# Nanobody replacements at a helical site on Pseudomonas valyl-tRNA synthetase

The target, valyl-tRNA synthetase from Pseudomonas (possibly just one domain of it): MRFNYVALAMLALISMAPSAQAKGLNKQQIEMCRWGSDIARSAQHSKLSGTTLWRARENLKARKYPRAWMPKMALGITEQTYASRSRLQPASVKKTYYDGCIRHEQARQHLGRR

The starting nanobody, 124 residues long: QVQLVESVGGLVQPGDSLRLSCAASGPNTDFSVMAWFRQVPGKEREFVSHIFSTGSANYADSVEGRFTISRDSAKRTVYLQMNTLAPEDTAAYYCAAAYDALGFLLFPEKYDSWGQGTLVTVSS

This is the structural model for those sequences.
């Protein structure tokens, strides 16, 4: 008998689940997740527009960054995005990244606040 | 289903090198990313390195410059070359893989398949 996850995933898409809430996170954690999600959106747009990974990487290396952690994070997110075969709209990739980032930060902090 | 099998780890001295391998077998091994995590008893699994199907790789800050991840797509195998090993590298090392490279890949919950783990001990 075959109940498979494909049918359940279709139902989840129909329900239009809300965005993750940022409960209990400080401003720096939220800003990091927002920034990373914007990189993910831009990388998906570049991929779908036919920009090569090499060119996308060169564009990121040419930017100036206000924080030391940003260049490595930007390169990593962009490489990850190009490795995916997903054709999702850039806004959907942004949301997927942001929601995951927020939930991870909450799980780490939850252990520290109990 | 899909199996990930790590090579045997080992007991080594500080400064030594060790190479781990992880072979994927089974019906669907078309992973977008393969990774190494490690776990010290009583602590959470921590990210060590991952490599994407495009060949790009990333490393945790603690191992960058000392460890190298690589892959052999023909053999469906990922490798971790560990150089300049130190006592703080002592851990159980786990191979992991994910079909979808979207999301937040530094964390274990994103990965779909896991190996059984192999112990690396660096004597003090």

The site is mostly helical. It takes in the target's Lys72 to Ala83, a loop from Ser84 to Leu88, and a further helical stretch from Val93 to Leu111. Numbering is sequential along each chain and follows no antibody scheme.

All structures here are predictions, and every outcome is scored from those models rather than measured. Each mutant is built on and compared with the incumbent, the best design so far. Replacements always refer to the nanobody.

## The middle of CDR3

G103D puts an acidic side chain in CDR3. The starting design has no reliable docked position, so Gly103 has no contacts to name. The mutant is a poorer predicted binder and is dropped. Its placement is just as uncertain, leaving the cause open.

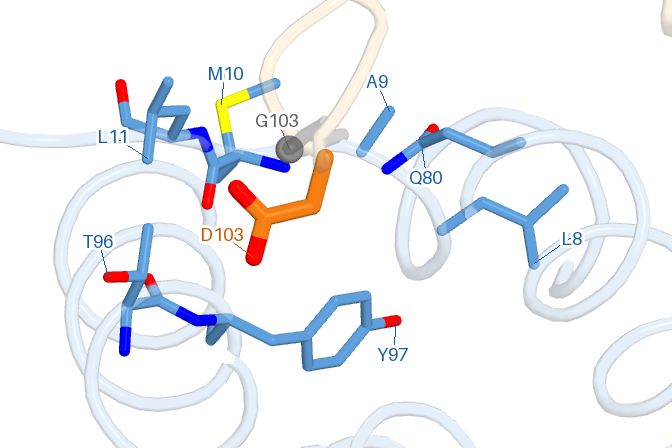
G103D near target Gln80, Thr96 and Tyr97, with the old side chain in gray, the new one in orange and target residues in blue. Each close-up shows one of several predicted models, with close polar atoms joined by dashes; the discussion ignores those that don't recur across predictions.

G103P/L105F combines a proline with a larger hydrophobic side chain, again at positions with no established partners. Predicted affinity is lower, and the starting design remains the incumbent. The complex is still unsettled, and neither replacement can be singled out.

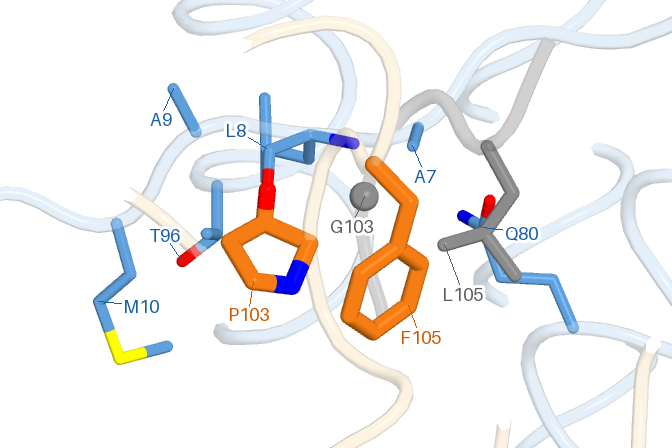
G103P/L105F with target Leu8, Ala9, Gln80 and Thr96.

## CDR2 position 58

N58Q lengthens an amide side chain by one methylene. Asn58 has no dependable contacts to compare against. The result is a predicted gain, and this mutant becomes the incumbent. Gln58 lies against target Gly76 and hydrogen-bonds to its backbone. Glycine leaves a helix backbone exposed, and the longer amide probably has the reach to use it.

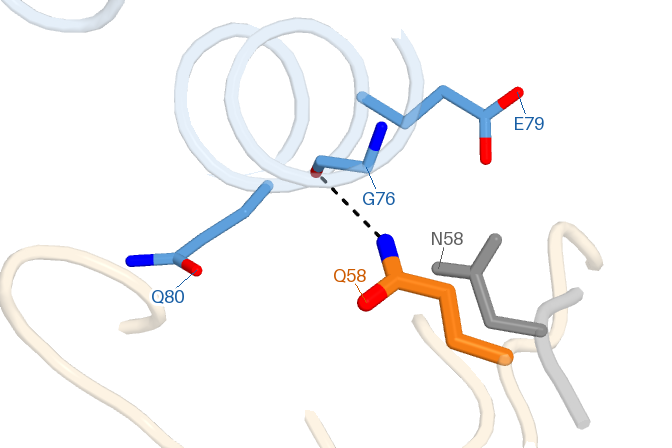
N58Q with target Gly76, Glu79 and Gln80.

## CDR3 along the target's helices and loop

F107Y adds a hydroxyl to a ring that rests on target Arg103 and His104. The mutant is superior by the score, so Tyr107 is kept. It has the same packing partners, while nanobody Ser56 gains a hydrogen bond to target Glu79. Tyrosine may suit these polar neighbours, but no bond to its hydroxyl appears, so the benefit could be indirect.

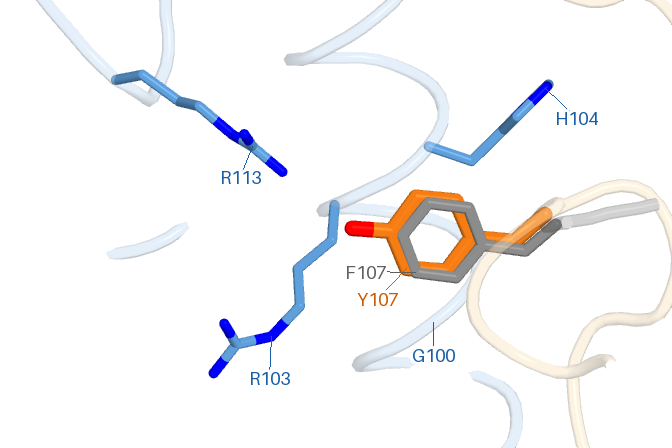
F107Y with target Gly100, Arg103 and His104.

D100Y swaps a small acid, hydrogen-bonded to target Ser84, for an aromatic ring. This is a large predicted loss and is discarded. The nanobody no longer docks convincingly, suggesting that the bond matters, that the ring does not fit, or both.

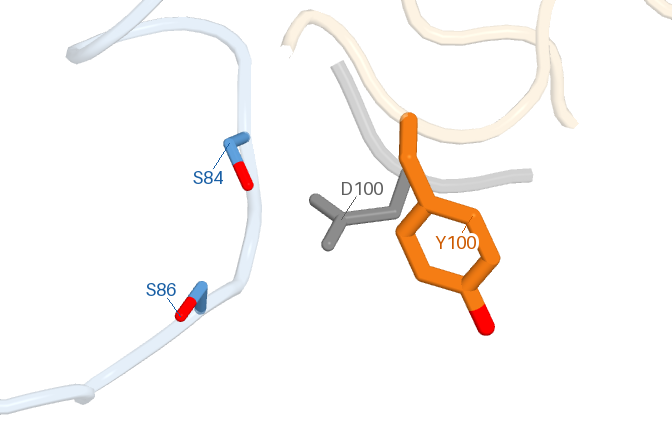
D100Y with target Ser84 and Ser86.

Y99W/F104Y changes two aromatics. Tyr99 has no consistent target contact, whereas Phe104 sits against target Tyr97, Gly100, Cys101 and His104. The pair is expected to enhance affinity, and both are carried forward. Trp99 likewise makes no lasting contact, and Tyr104 keeps the same partners. The contacts do not explain the gain, and neither replacement can be credited alone.

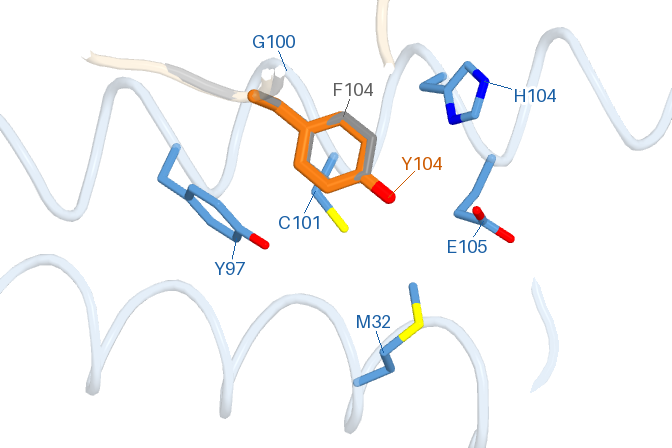
F104Y with target Tyr97, Gly100, Cys101 and His104.

L102F/G103V enlarges two adjacent residues. Leu102 nestles among target Thr81, Ser84, Ser86 and Val93, and the backbone of Gly103 hydrogen-bonds to target Gln80. Predicted affinity is far lower, and the incumbent stands. No trustworthy binding mode remains. Crowding is plausible, as is the loss of a backbone shape that needs glycine, but the two replacements cannot be separated.

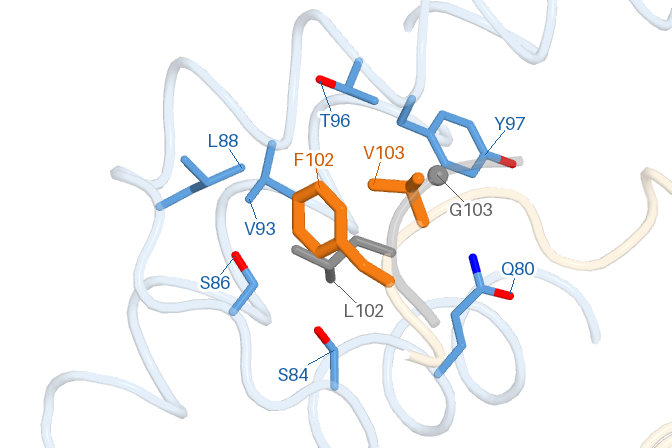
L102F/G103V with target Gln80, Ser84, Ser86 and Val93.

## CDR2 and CDR3 around target Gln80

F52D puts a charge in place of a CDR2 ring that covers target Glu79, Gln80 and Ala83. The mutant is inferior by the score and is set aside. Asp52 reaches only Ala83. The nanobody also loses Asp30's salt bridge to target Arg85, Thr54's packing on target Ala83, and Tyr59's backbone bond to target Lys72. A short acid probably covers this patch poorly and may be repelled by Glu79.

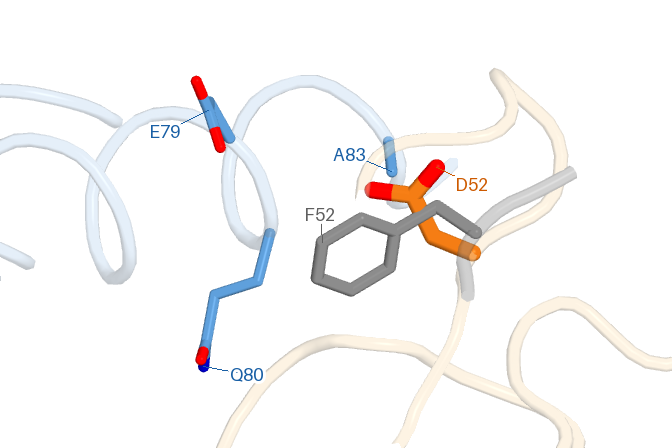
F52D with target Glu79, Gln80 and Ala83.

D100Y comes up again, now with Trp99 and Tyr104 present and Asp100 still bonded to target Ser84. It is a much poorer predicted binder here too and is dropped. Docking again becomes uncertain, so the nearby aromatic changes apparently do nothing to accommodate this tyrosine.

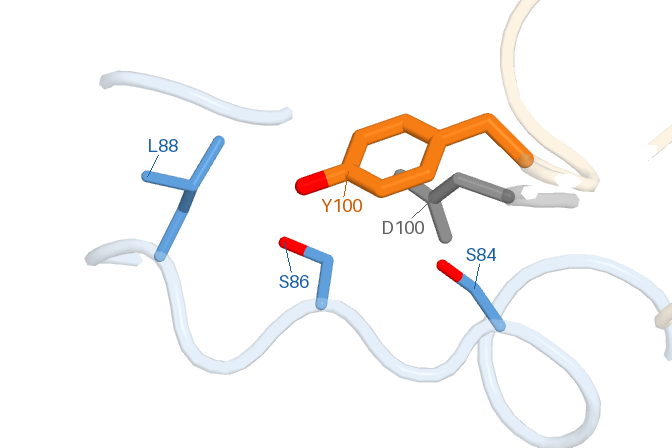
D100Y with target Ser84, Ser86 and Leu88.

L105F, this time alone, replaces a leucine that leans on target Gln80. It is expected to reduce affinity sharply, so Leu105 stays. The model gives no dependable arrangement of the two chains. A rigid, wider ring may not fit where the branched side chain does.

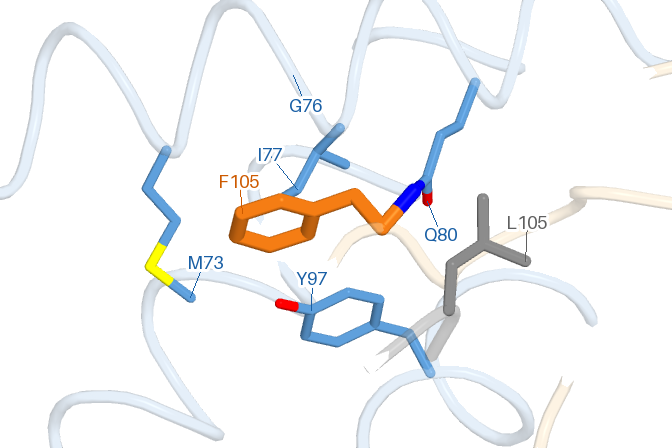
L105F with target Gly76, Ile77, Gln80 and Tyr97.

Q58N restores the original asparagine where Gln58 now rests on target Gly76. The predicted loss is large, and glutamine is retained. Asn58 only grazes target Gly76 and Glu79. Since the amide is the same, both directions of this swap point to side-chain length.

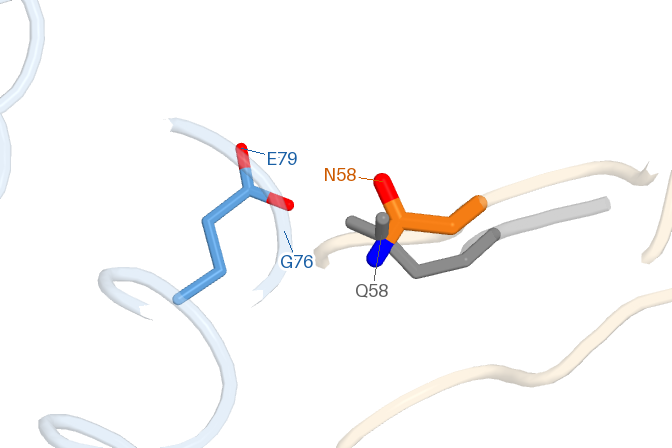
Q58N with target Gly76 and Glu79.

L102S puts a small polar residue in place of the leucine lodged among target Thr81, Ser84, Ser86 and Val93. The mutant is far inferior by the score and is not kept. Ser102 merely brushes target Gln80, Ser84 and Ser86, and nanobody Ala101 stops packing against Gln80. Leucine likely fills a hollow and steadies the neighbouring loop residues.

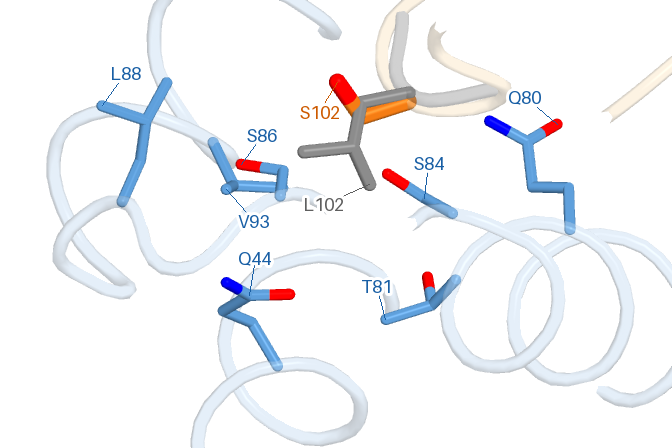
L102S with target Thr81, Ser84, Ser86 and Val93.

F52W enlarges the ring lying over target Glu79, Gln80 and Ala83. Predicted affinity is much lower, so the incumbent is unchanged. Trp52 keeps Glu79 and Gln80 but loses Ala83, and a new hydrogen bond from nanobody Ser32 to the Ala83 backbone does not compensate. The indole may be too bulky to seat properly.

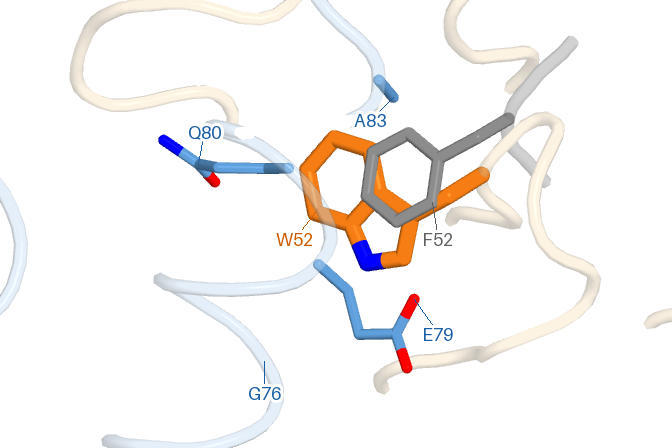
F52W with target Glu79, Gln80 and Ala83.

## Contacts across the three CDRs

D30S removes the CDR1 acid that forms a salt bridge with target Arg85. Predicted affinity is essentially unchanged, and Asp30 stays. Ser30 has no persistent target contact, so the bridge seems to add little, as is common for charge pairs exposed to water.

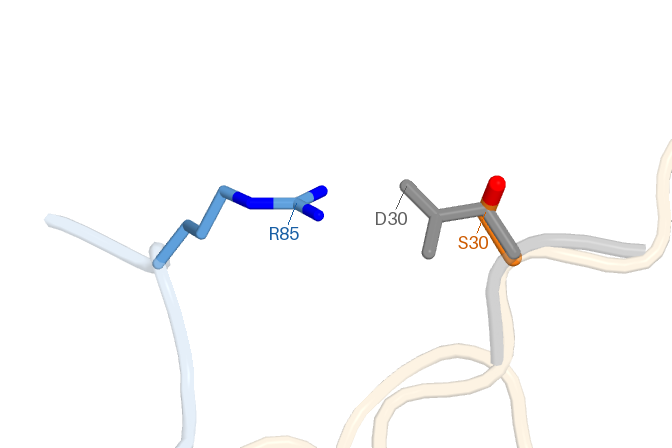
D30S with target Arg85.

A101P alters a CDR3 residue that touches target Gln80 and Ala83 and hydrogen-bonds to Gln80 through its backbone. It is a much poorer predicted binder and is discarded. The nanobody loses its well-defined placement. Proline has no backbone NH and restricts the loop's shape, and either could disrupt the pairing with Gln80.

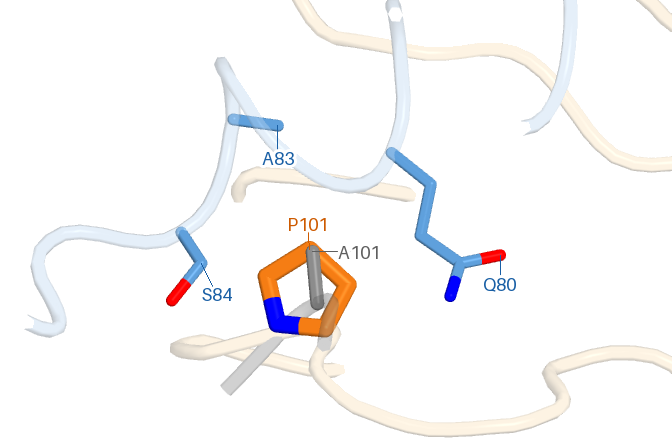
A101P with target Gln80, Ala83 and Ser84.

Y59S removes a CDR2 ring from a residue whose backbone hydrogen-bonds to target Lys72. The score is about level, and the incumbent keeps Tyr59. Ser59 makes the same bond, which likely explains why the side chain matters so little.

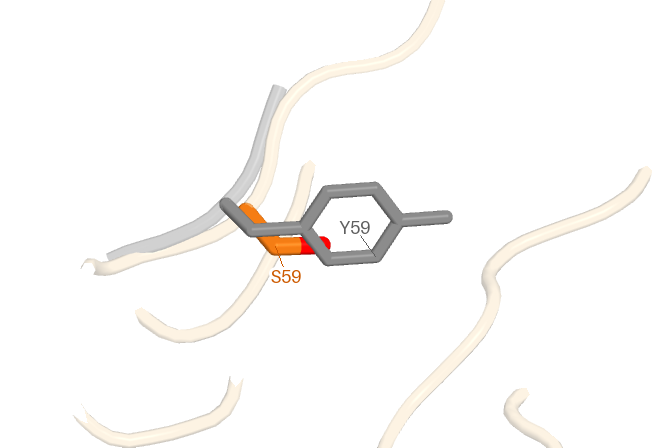
Y59S, with no target residue near enough to be drawn.

F52L trades the ring on target Glu79, Gln80 and Ala83 for a smaller aliphatic side chain. This is a predicted gain, and the mutant becomes the incumbent. Leu52 keeps the same partners, so the contacts alone do not show why. Taken with the aspartate and tryptophan results, it suggests that a medium-sized hydrophobe fits this helix face best.

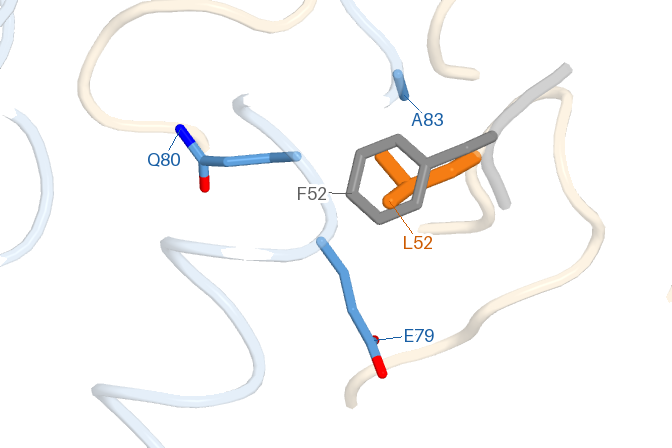
F52L with target Glu79, Gln80 and Ala83.

## The whole interface

The best design carries F52L/N58Q/Y99W/F104Y/F107Y. It is a far better predicted binder than the start, with a confidently modelled interface.

Its sequence: QVQLVESVGGLVQPGDSLRLSCAASGPNTDFSVMAWFRQVPGKEREFVSHILSTGSAQYADSVEGRFTISRDSAKRTVYLQMNTLAPEDTAAYYCAAAWDALGYLLYPEKYDSWGQGTLVTVSS

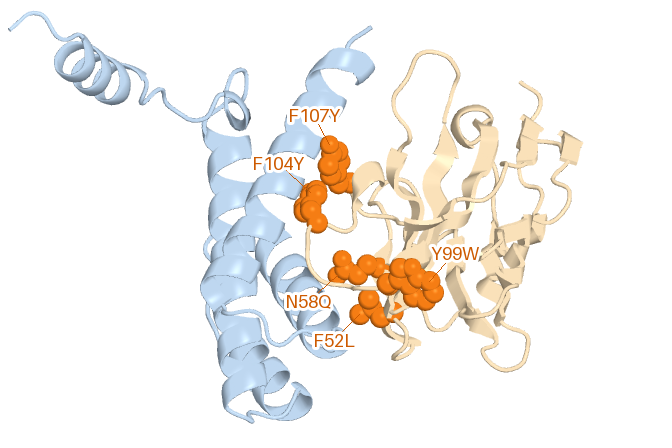
The final complex, with the target in pale blue, the nanobody in pale orange and the side chains that differ from the start as orange spheres.

The predictions favor a CDR3 fitted closely around target Gln80, which hydrogen-bonds to the backbones of nanobody Ala101 and Gly103 and packs against Leu105. Next to these, they favor Asp100 bonding to target Ser84, and Leu102 filling the space among target Thr81, Ser84, Ser86 and Val93. Along the target helix bearing His104, the favored residues are aromatic: Tyr107, and Tyr104, whose support comes only from its pairing with Trp99.

In CDR2, the models prefer leucine at 52 and the reach of glutamine at 58, which in the final complex bonds to the backbone of target Lys72. Framework Asp61 and Glu64 form salt bridges with that lysine, though their contribution is untested. The nanobody's Asp30 and Tyr59 side chains look dispensable.

The predictions argue against tyrosine at 100, proline at 101, serine at 102, phenylalanine at 105, asparagine at 58, and aspartate or tryptophan at 52. Every mutant that replaces Gly103 also scores lower, though only aspartate is tested alone. Overall, they favor side chains of closely matched size that leave CDR3's backbone bonds to target Gln80 intact.